# Designing a nanobody against an archaeal DUF4258 protein

This site on an archaeal DUF4258 domain-containing protein poses a mixed chemical problem. Helix leucines lie among lysines and arginines, next to strand residues and exposed backbone, so a binder has to cover greasy surface while satisfying the polar groups around it.

Target sequence: MQCEFQPSKHAKSQMVLRGISKREVLDCILKGAKRLQGKKVIGIFGKLEVVFWKRPCHYYIITTYWR

Starting nanobody (VHH): DVQLVESGGGLVQPGGSLRLSCAYSGSTSSIMWIDWYRQAPGKERELVAGIYSSVSSSADSTNYADSVKGRFTISRDSAKNTVYLQMNSLKPEDTAVYYCNANELRGVSIYEYWGQGTQVTVSS

Predicted structure:
């Protein structure tokens, strides 16, 4: 089942501003090291961090930035 | 496609232990996001534990629901394509169907897969 990828308005702006691609965010989510911070998941892959909420088949991207 | 098969469920007394297995196949990648969820009758599925690979580290990342921390341990044997959930100090409130859930990245799409579940019943 193909899942929903939903960046917030803020995350979309950060992706444009910092030159972060959808693929890089997805790599961070699926291949990166993960830790919990309250209800959020923080993924780290290379120098990229992505803060997101994960529900069954739904990935809501809160923000993303270079470390 | 990824396929998941859970096993190891059963009936156990309070304070007992069980080890669940999630055997996965069809993946060409050693890097997967694999979760255990559970669902009690009349309730929504809830996350129990997750294990996540990292290409920048040989160690997997793990995460646990507060209700199971210190009692449950998730682990992976990549050679056997299997994820385990070791459940210790079981309580009646752990009674549920336990589901394995995997997420796979293909191109720029995320695909999700579920097993059929295995029943865990904790009762005296």
């Amino acid at each position: 089942m193909q899942c929903e990828f939903q960046p917030s308005k803020h995350a979309k702006s950060q992706m444009v501003l910092r030159g972060i691609s959808k693929r890089e965010v997805l790599d961070c989510i699926l291949k990166g090291a993960k830790r919990l911070q309250g209800k959020k998941v923080i993924g780290i892959f290379g120098k990229l961090e992505v803060v997101f909420w994960k529900r069954p088949c739904h990935y809501y991207i809160i923000t993303t930035y270079w470390r | 496609d990824v396929q998941l098969v859970e096993s190891g469920g059963g009936l156990v007394q309070p304070g007992g232990s069980l080890r669940l297995s999630c055997a996965y196949s069809g993946s060409t990648s050693s890097i997967m996001w694999i979760d255990w969820y559970r669902q009690a009758p009349g309730k929504e599925r809830e996350l129990v534990a997750g294990i996540y690979s990292s290409v920048s580290s040989s160690a997997d990342s793990t995460n646990y629901a507060d209700s199971v921390k210190g009692r449950f341990t998730i682990s992976r044997d990549s050679a056997k394509n299997t994820v385990y959930l070791q459940m210790n100090s079981l309580k009646p409130e752990d009674t549920a169907v336990y589901y394995c859930n995997a997420n796979e990245l293909r191109g720029v799409s995320i695909y999700e897969y579920w097993g059929q579940g295995t029943q865990v019943t904790v009762s005296s």

Every structure and binding effect described here is a computational prediction, not a measurement. Residues are numbered sequentially along each chain, without an antibody numbering scheme.

## Trial 1: I110V

If we introduce I110V, predicted binding holds steady relative to the starting design. In CDR3, I110 rests against target C3, L26, L30 and Y59, and its backbone hydrogen-bonds to that of C3. Valine preserves all of this, suggesting that a slightly smaller hydrophobic side chain suffices. With no clear gain, I110 stays.

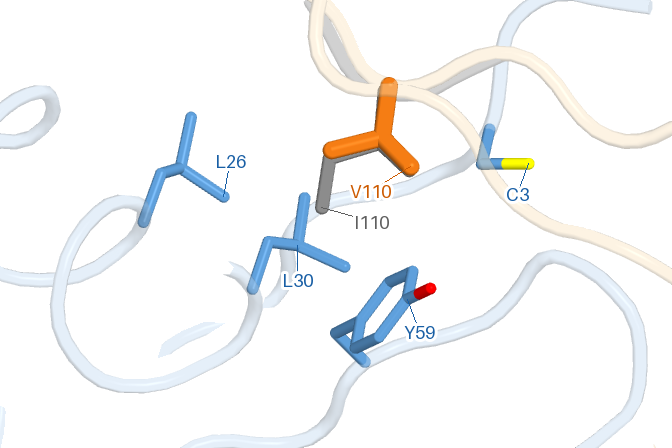
I110V beside target C3, L26, L30 and Y59, with the old side chain gray, the new one orange and target residues blue. In every panel, a dashed line is a polar contact in that particular model; the text counts only contacts that most of the models share.

## Trial 2: M32Y

Due to M32Y, the modelled interaction is reinforced. M32 in CDR1 has no lasting contact with the target, whereas tyrosine reaches L30 and K31 on the target helix. Its ring probably helps by covering the leucine and the hydrocarbon part of the lysine. This becomes the best design so far.

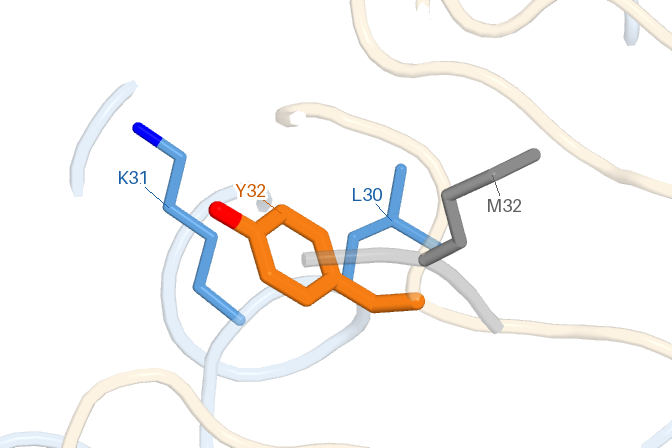
M32Y beside target L30 and K31.

## Trial 3: S54Q

In terms of predicted binding, S54Q makes the nanobody inferior to the best design so far. S54 in CDR2 hydrogen-bonds to the backbone of target K31 and A33. Glutamine still touches A33 but gives up those bonds, and the backbone bonds from binder S53 to target K34 and binder V55 to target K31 also disappear. It may be too long for such a close approach, and S54 stays.

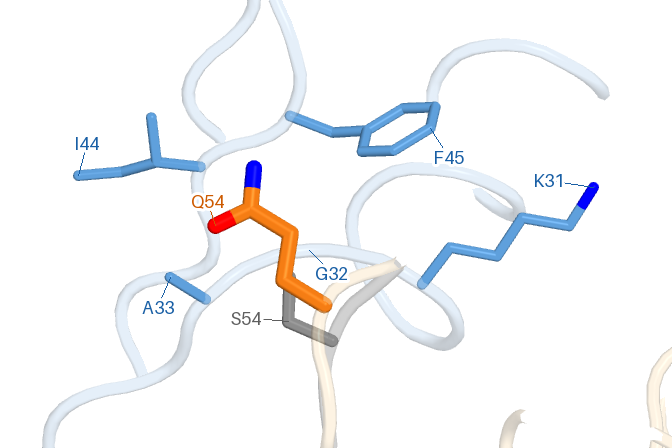
S54Q beside target K31, G32, A33, I44 and F45.

## Trial 4: N103L

Predicted affinity after N103L is reduced. N103 in CDR3 hydrogen-bonds to target Y59, while leucine only presses against Y59 and L30. Nearby, binder L105 trades target L30 for R23 and D27, and the binder G107 backbone gains a bond to R23. The new contacts apparently cannot replace the polar link to Y59, so the mutation is dropped.

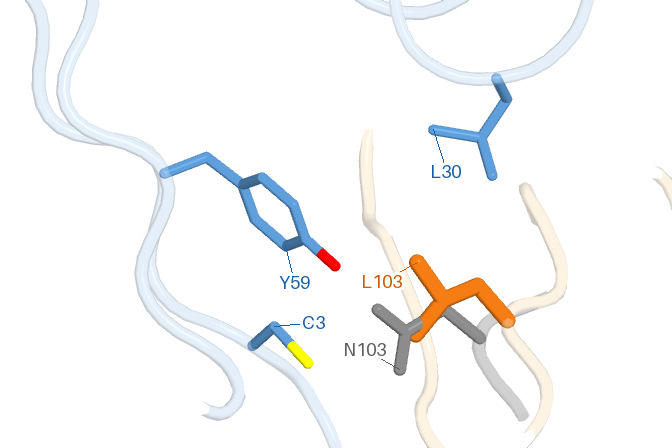
N103L beside target C3, L30 and Y59.

## Trial 5: S54T

Checked computationally, S54T looks like a downgrade. Threonine touches target G32 and A33 but, despite its hydroxyl, does not reproduce serine's bonds to the target backbone. Binder S53, V55 and S61 also lose hydrogen bonds, although Y37 and N101 gain them with target K54. The extra methyl may keep the hydroxyl out of position. Serine is retained.

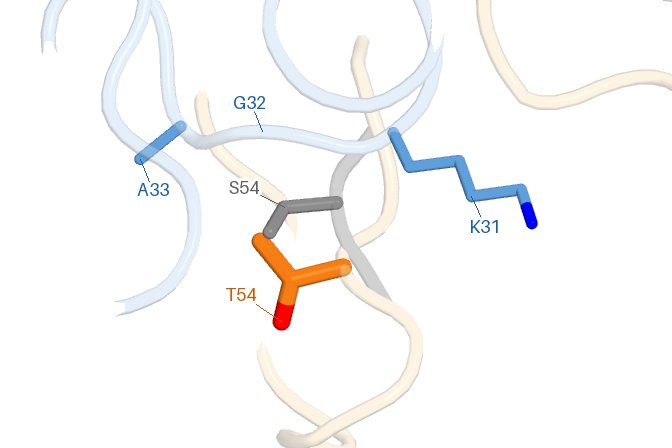
S54T beside target K31, G32 and A33.

## Trial 6: L105W

If we introduce L105W, we see looser predicted binding. L105 in CDR3 lies against target L26 and L30. Tryptophan extends that contact to D27 and K31, but binder I110 loses touch with L30. The large ring may disturb the way the loop's side chains share the helix surface, and L105 stays.

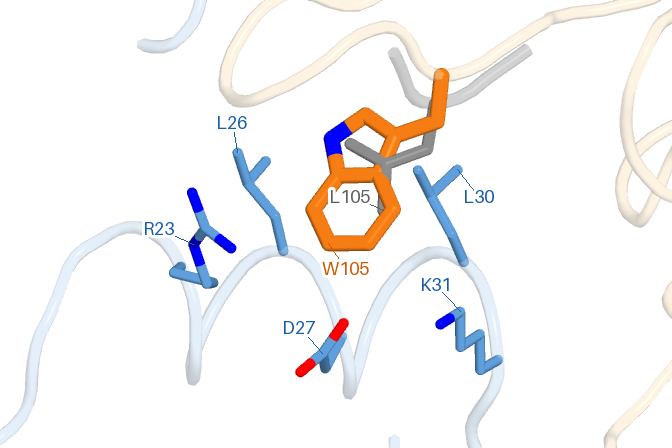
L105W beside target R23, L26, D27, L30 and K31.

## Trial 7: L105Y

Due to L105Y, the computed interaction is severely undermined. Tyrosine keeps leucine's contacts with target L26 and L30, reaches K31 and hydrogen-bonds to D27, while binder S54 stops resting against target A33. An aromatic ring may fit here less well than leucine, but the contacts do not explain so large a drop. The mutation is discarded.

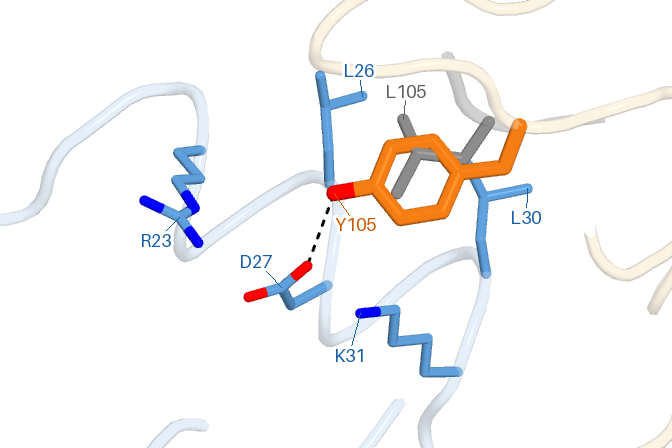
L105Y beside target R23, L26, D27, L30 and K31.

## Trial 8: Y32P

For binding the target, Y32P is predicted to be inferior to the best design so far. Proline loses the tyrosine's contacts with target L30 and K31 and forms no stable ones of its own. This supports the idea that the ring helps CDR1 by reaching the helix, though proline may also constrain the loop. Y32 is kept.

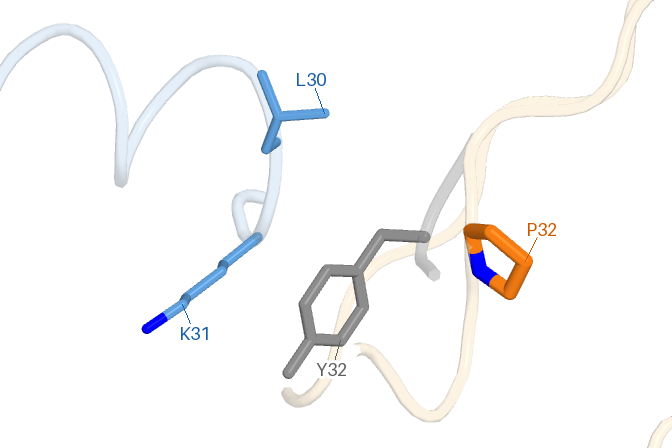
Y32P beside target L30 and K31.

## Trial 9: N103H

Predicted affinity after N103H is essentially unchanged. Histidine preserves asparagine's hydrogen bond to target Y59 and also leans against that residue. Set beside N103L, this suggests that the hydrogen bond matters more than the exact side chain supplying it. The best design so far keeps N103.

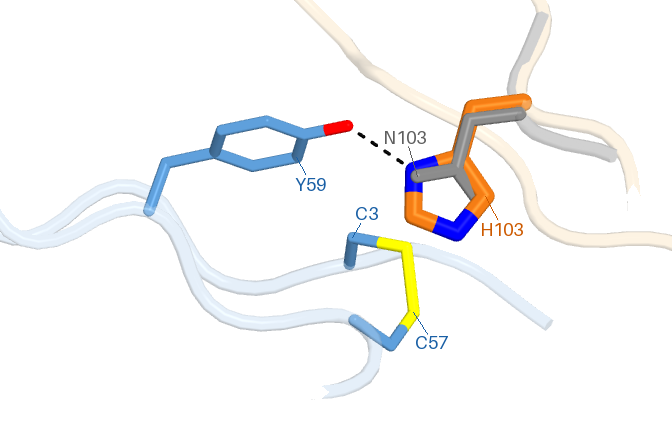
N103H beside target C3, C57 and Y59.

## Trial 10: I34V

In the calculation, I34V looks like a wash. Neither isoleucine nor valine at this CDR1 position is in sustained contact with the target, so trimming a carbon probably goes unnoticed at the interface. The mutation is not carried forward.

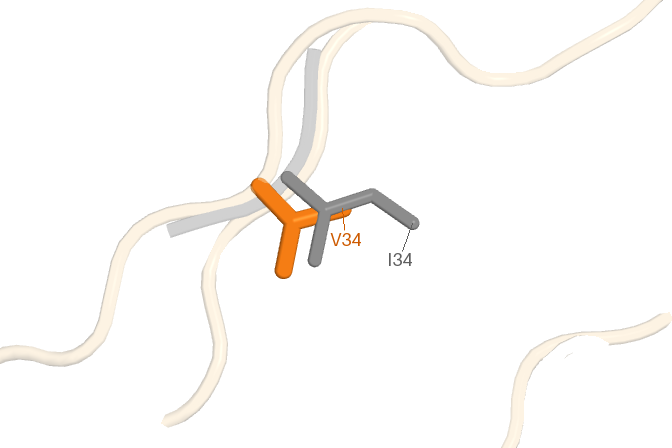
I34V, with no target residue close enough to be drawn.

## Trial 11: I110Q

If we introduce I110Q, we see far looser predicted binding. The nanobody can no longer be placed reliably on the target, so there are no new contacts to interpret. Isoleucine sits among target C3, L26, L30 and Y59, and burying a polar amide in that largely hydrophobic patch is probably costly. The tolerance for valine fits this reading. I110 stays.

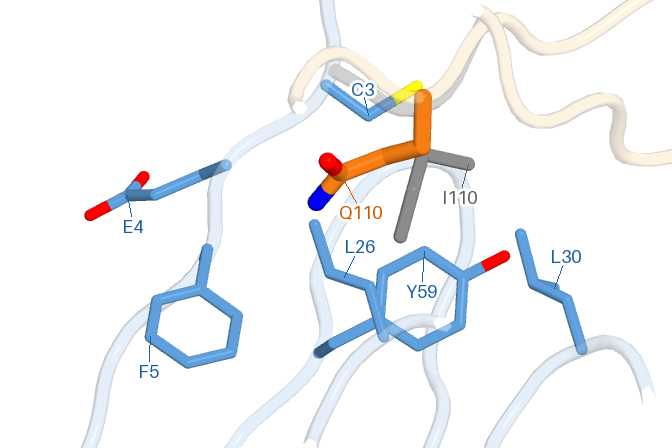
I110Q with target C3, E4, F5, L26, L30 and Y59.

## Trial 12: L105F

Due to L105F, the modelled interaction is undermined. Phenylalanine retains target L26 and L30 and adds I29, but binder I110 loses L30, as it does with tryptophan. Every aromatic tried at this position fares worse than leucine, which suggests that a compact aliphatic shape counts for more than a wider reach. Leucine is retained.

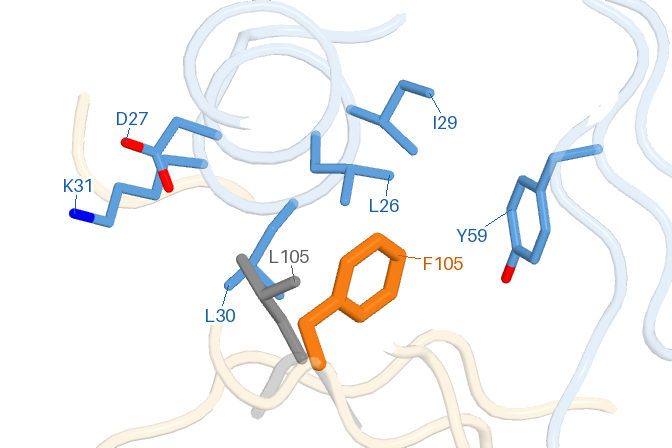
L105F beside target L26, D27, I29, L30, K31 and Y59.

## Trial 13: S54F

In terms of expected binding, S54F leaves the nanobody behind the best design so far. The ring spreads over target K31, G32 and A33 but cannot make serine's side-chain hydrogen bonds. Gains elsewhere, including binder W114 against target P56, do not appear to compensate. Glutamine, threonine and phenylalanine all lose serine's bonds to the target backbone, making that the likely common cause. S54 stays.

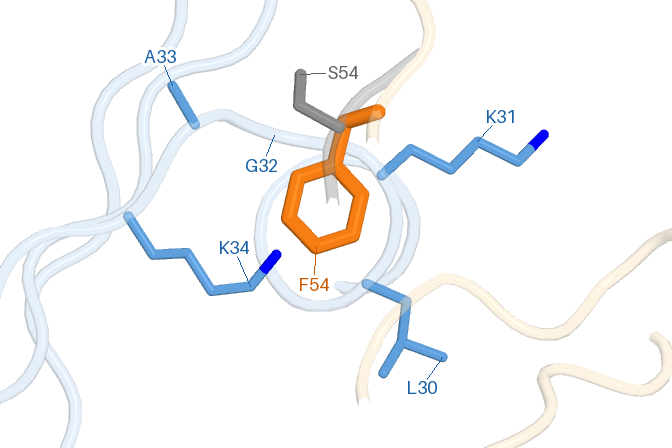
S54F beside target L30, K31, G32, A33 and K34.

## Trial 14: V55N

Computed affinity after V55N is reduced. V55 in CDR2 nestles against target K31 and F45 and shares a backbone hydrogen bond with K31. Asparagine keeps that bond and the F45 contact but loses the packing against K31. A polar amide is probably a poorer partner for a phenyl ring and a lysine's carbon chain, and V55 is kept.

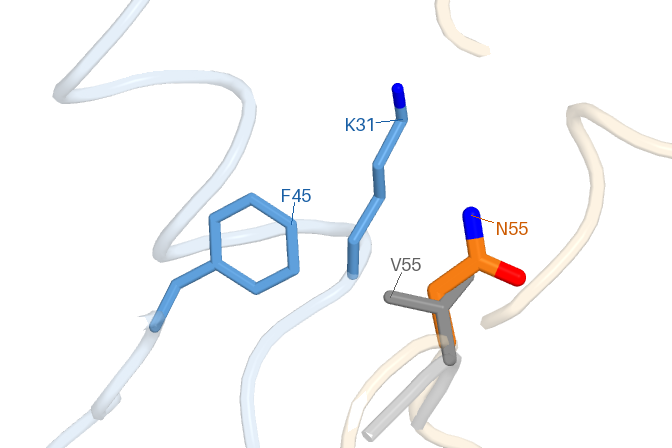
V55N beside target K31 and F45.

## Trial 15: V108L

Checked computationally, V108L looks like an upgrade. V108 in CDR3 touches target K22 and R23, with a backbone hydrogen bond to K22. Leucine gives up K22, keeps R23 and reaches L26, while the backbone of binder G107 gains a bond to R23. The longer side chain plausibly extends the hydrophobic cover that binder L105 and I110 give the helix. V108L joins M32Y in the best design so far.

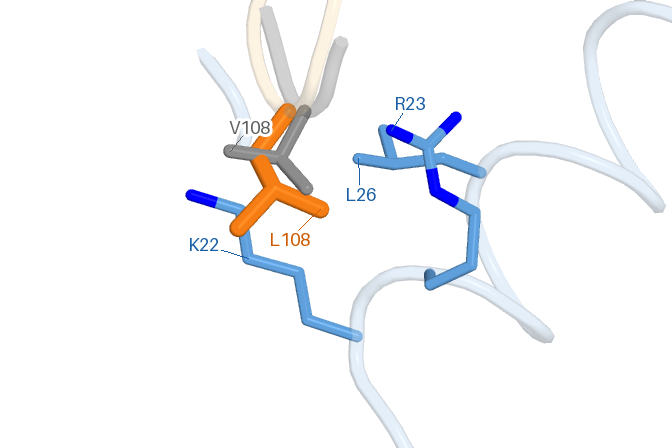
V108L beside target K22, R23 and L26.

## Trial 16: Y52T

If we introduce Y52T, we see tighter predicted binding. Y52 in CDR2 simply lies against target K34, whereas threonine also hydrogen-bonds to it and touches K31. Binder W33 gains contact with target I29 and L30, and binder Y37 bonds to target K54. In exchange, binder Y32 leaves target L30, S54 loses its packing with target A33, and V55 loses its backbone bond to target K31.

The smaller polar residue may let the interface settle differently, although no single contact can be credited. The best design so far now carries M32Y+Y52T+V108L.

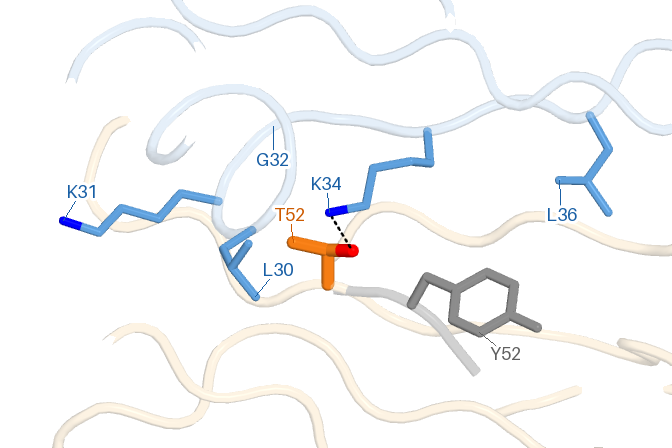
Y52T beside target L30, K31, G32, K34 and L36.

## Trial 17: S56Y

With S56Y, the predicted strength of the interaction is about the same. S56 in CDR2 has no persistent target contact. Tyrosine reaches target F45 and G46, while binder Y37 loses contact with target P56. These changes may offset each other, or the new contact may simply contribute little. S56 stays.

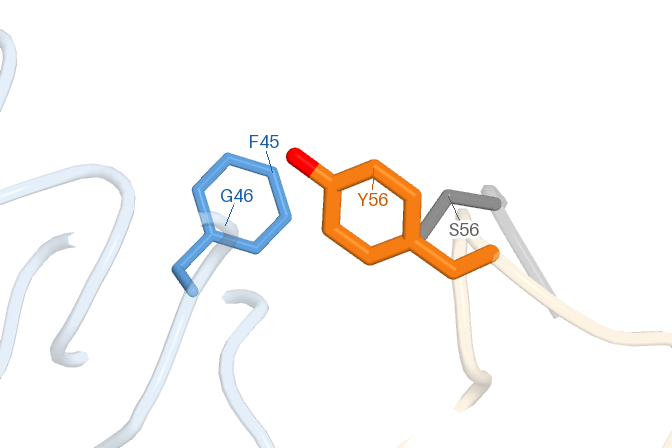
S56Y beside target F45 and G46.

## The resulting design

The best design overall is M32Y+Y52T+V108L. It is predicted to bind far better than the starting nanobody, and its interface is modelled with confidence.

Final sequence: DVQLVESGGGLVQPGGSLRLSCAYSGSTSSIYWIDWYRQAPGKERELVAGITSSVSSSADSTNYADSVKGRFTISRDSAKNTVYLQMNSLKPEDTAVYYCNANELRGLSIYEYWGQGTQVTVSS

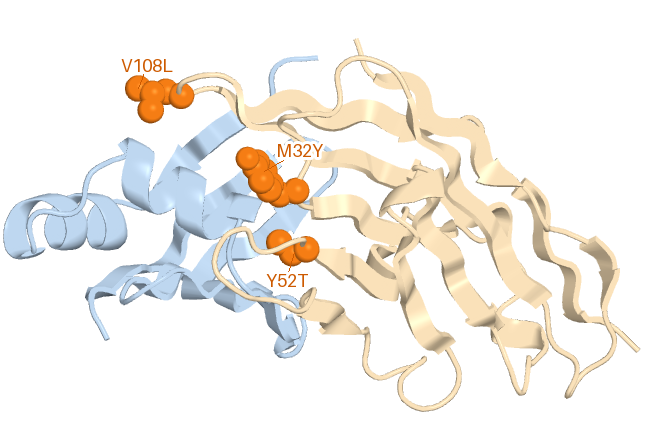
The whole final complex, with the target pale blue, the binder pale orange and the side chains that differ from the start as orange spheres.

## What this target wants from a binder

The predictions favor aliphatic CDR3 side chains over target L26 and L30: leucine at binder positions 105 and 108, and isoleucine or valine at 110. Nearby, position 103 does best with a hydrogen-bonding partner for target Y59, either asparagine or histidine.

Along target K31 to K34, they favor tyrosine at binder position 32, the small hydroxyl residues threonine at 52 and serine at 54, and valine over asparagine at 55. In the final model, binder W33 also covers target I29, L30 and F52, while binder D35 and E112 form salt bridges with target K54 and binder Y37, N101 and N103 hydrogen-bond to it. Of this last group only N103 is varied, so the importance of the others is inferred from structure alone.

The predictions argue against aromatics at binder position 105, glutamine at 110, leucine at 103, proline at 32 and larger side chains at 54. Reaching more of the target is not enough, since several of the disfavored mutations do just that.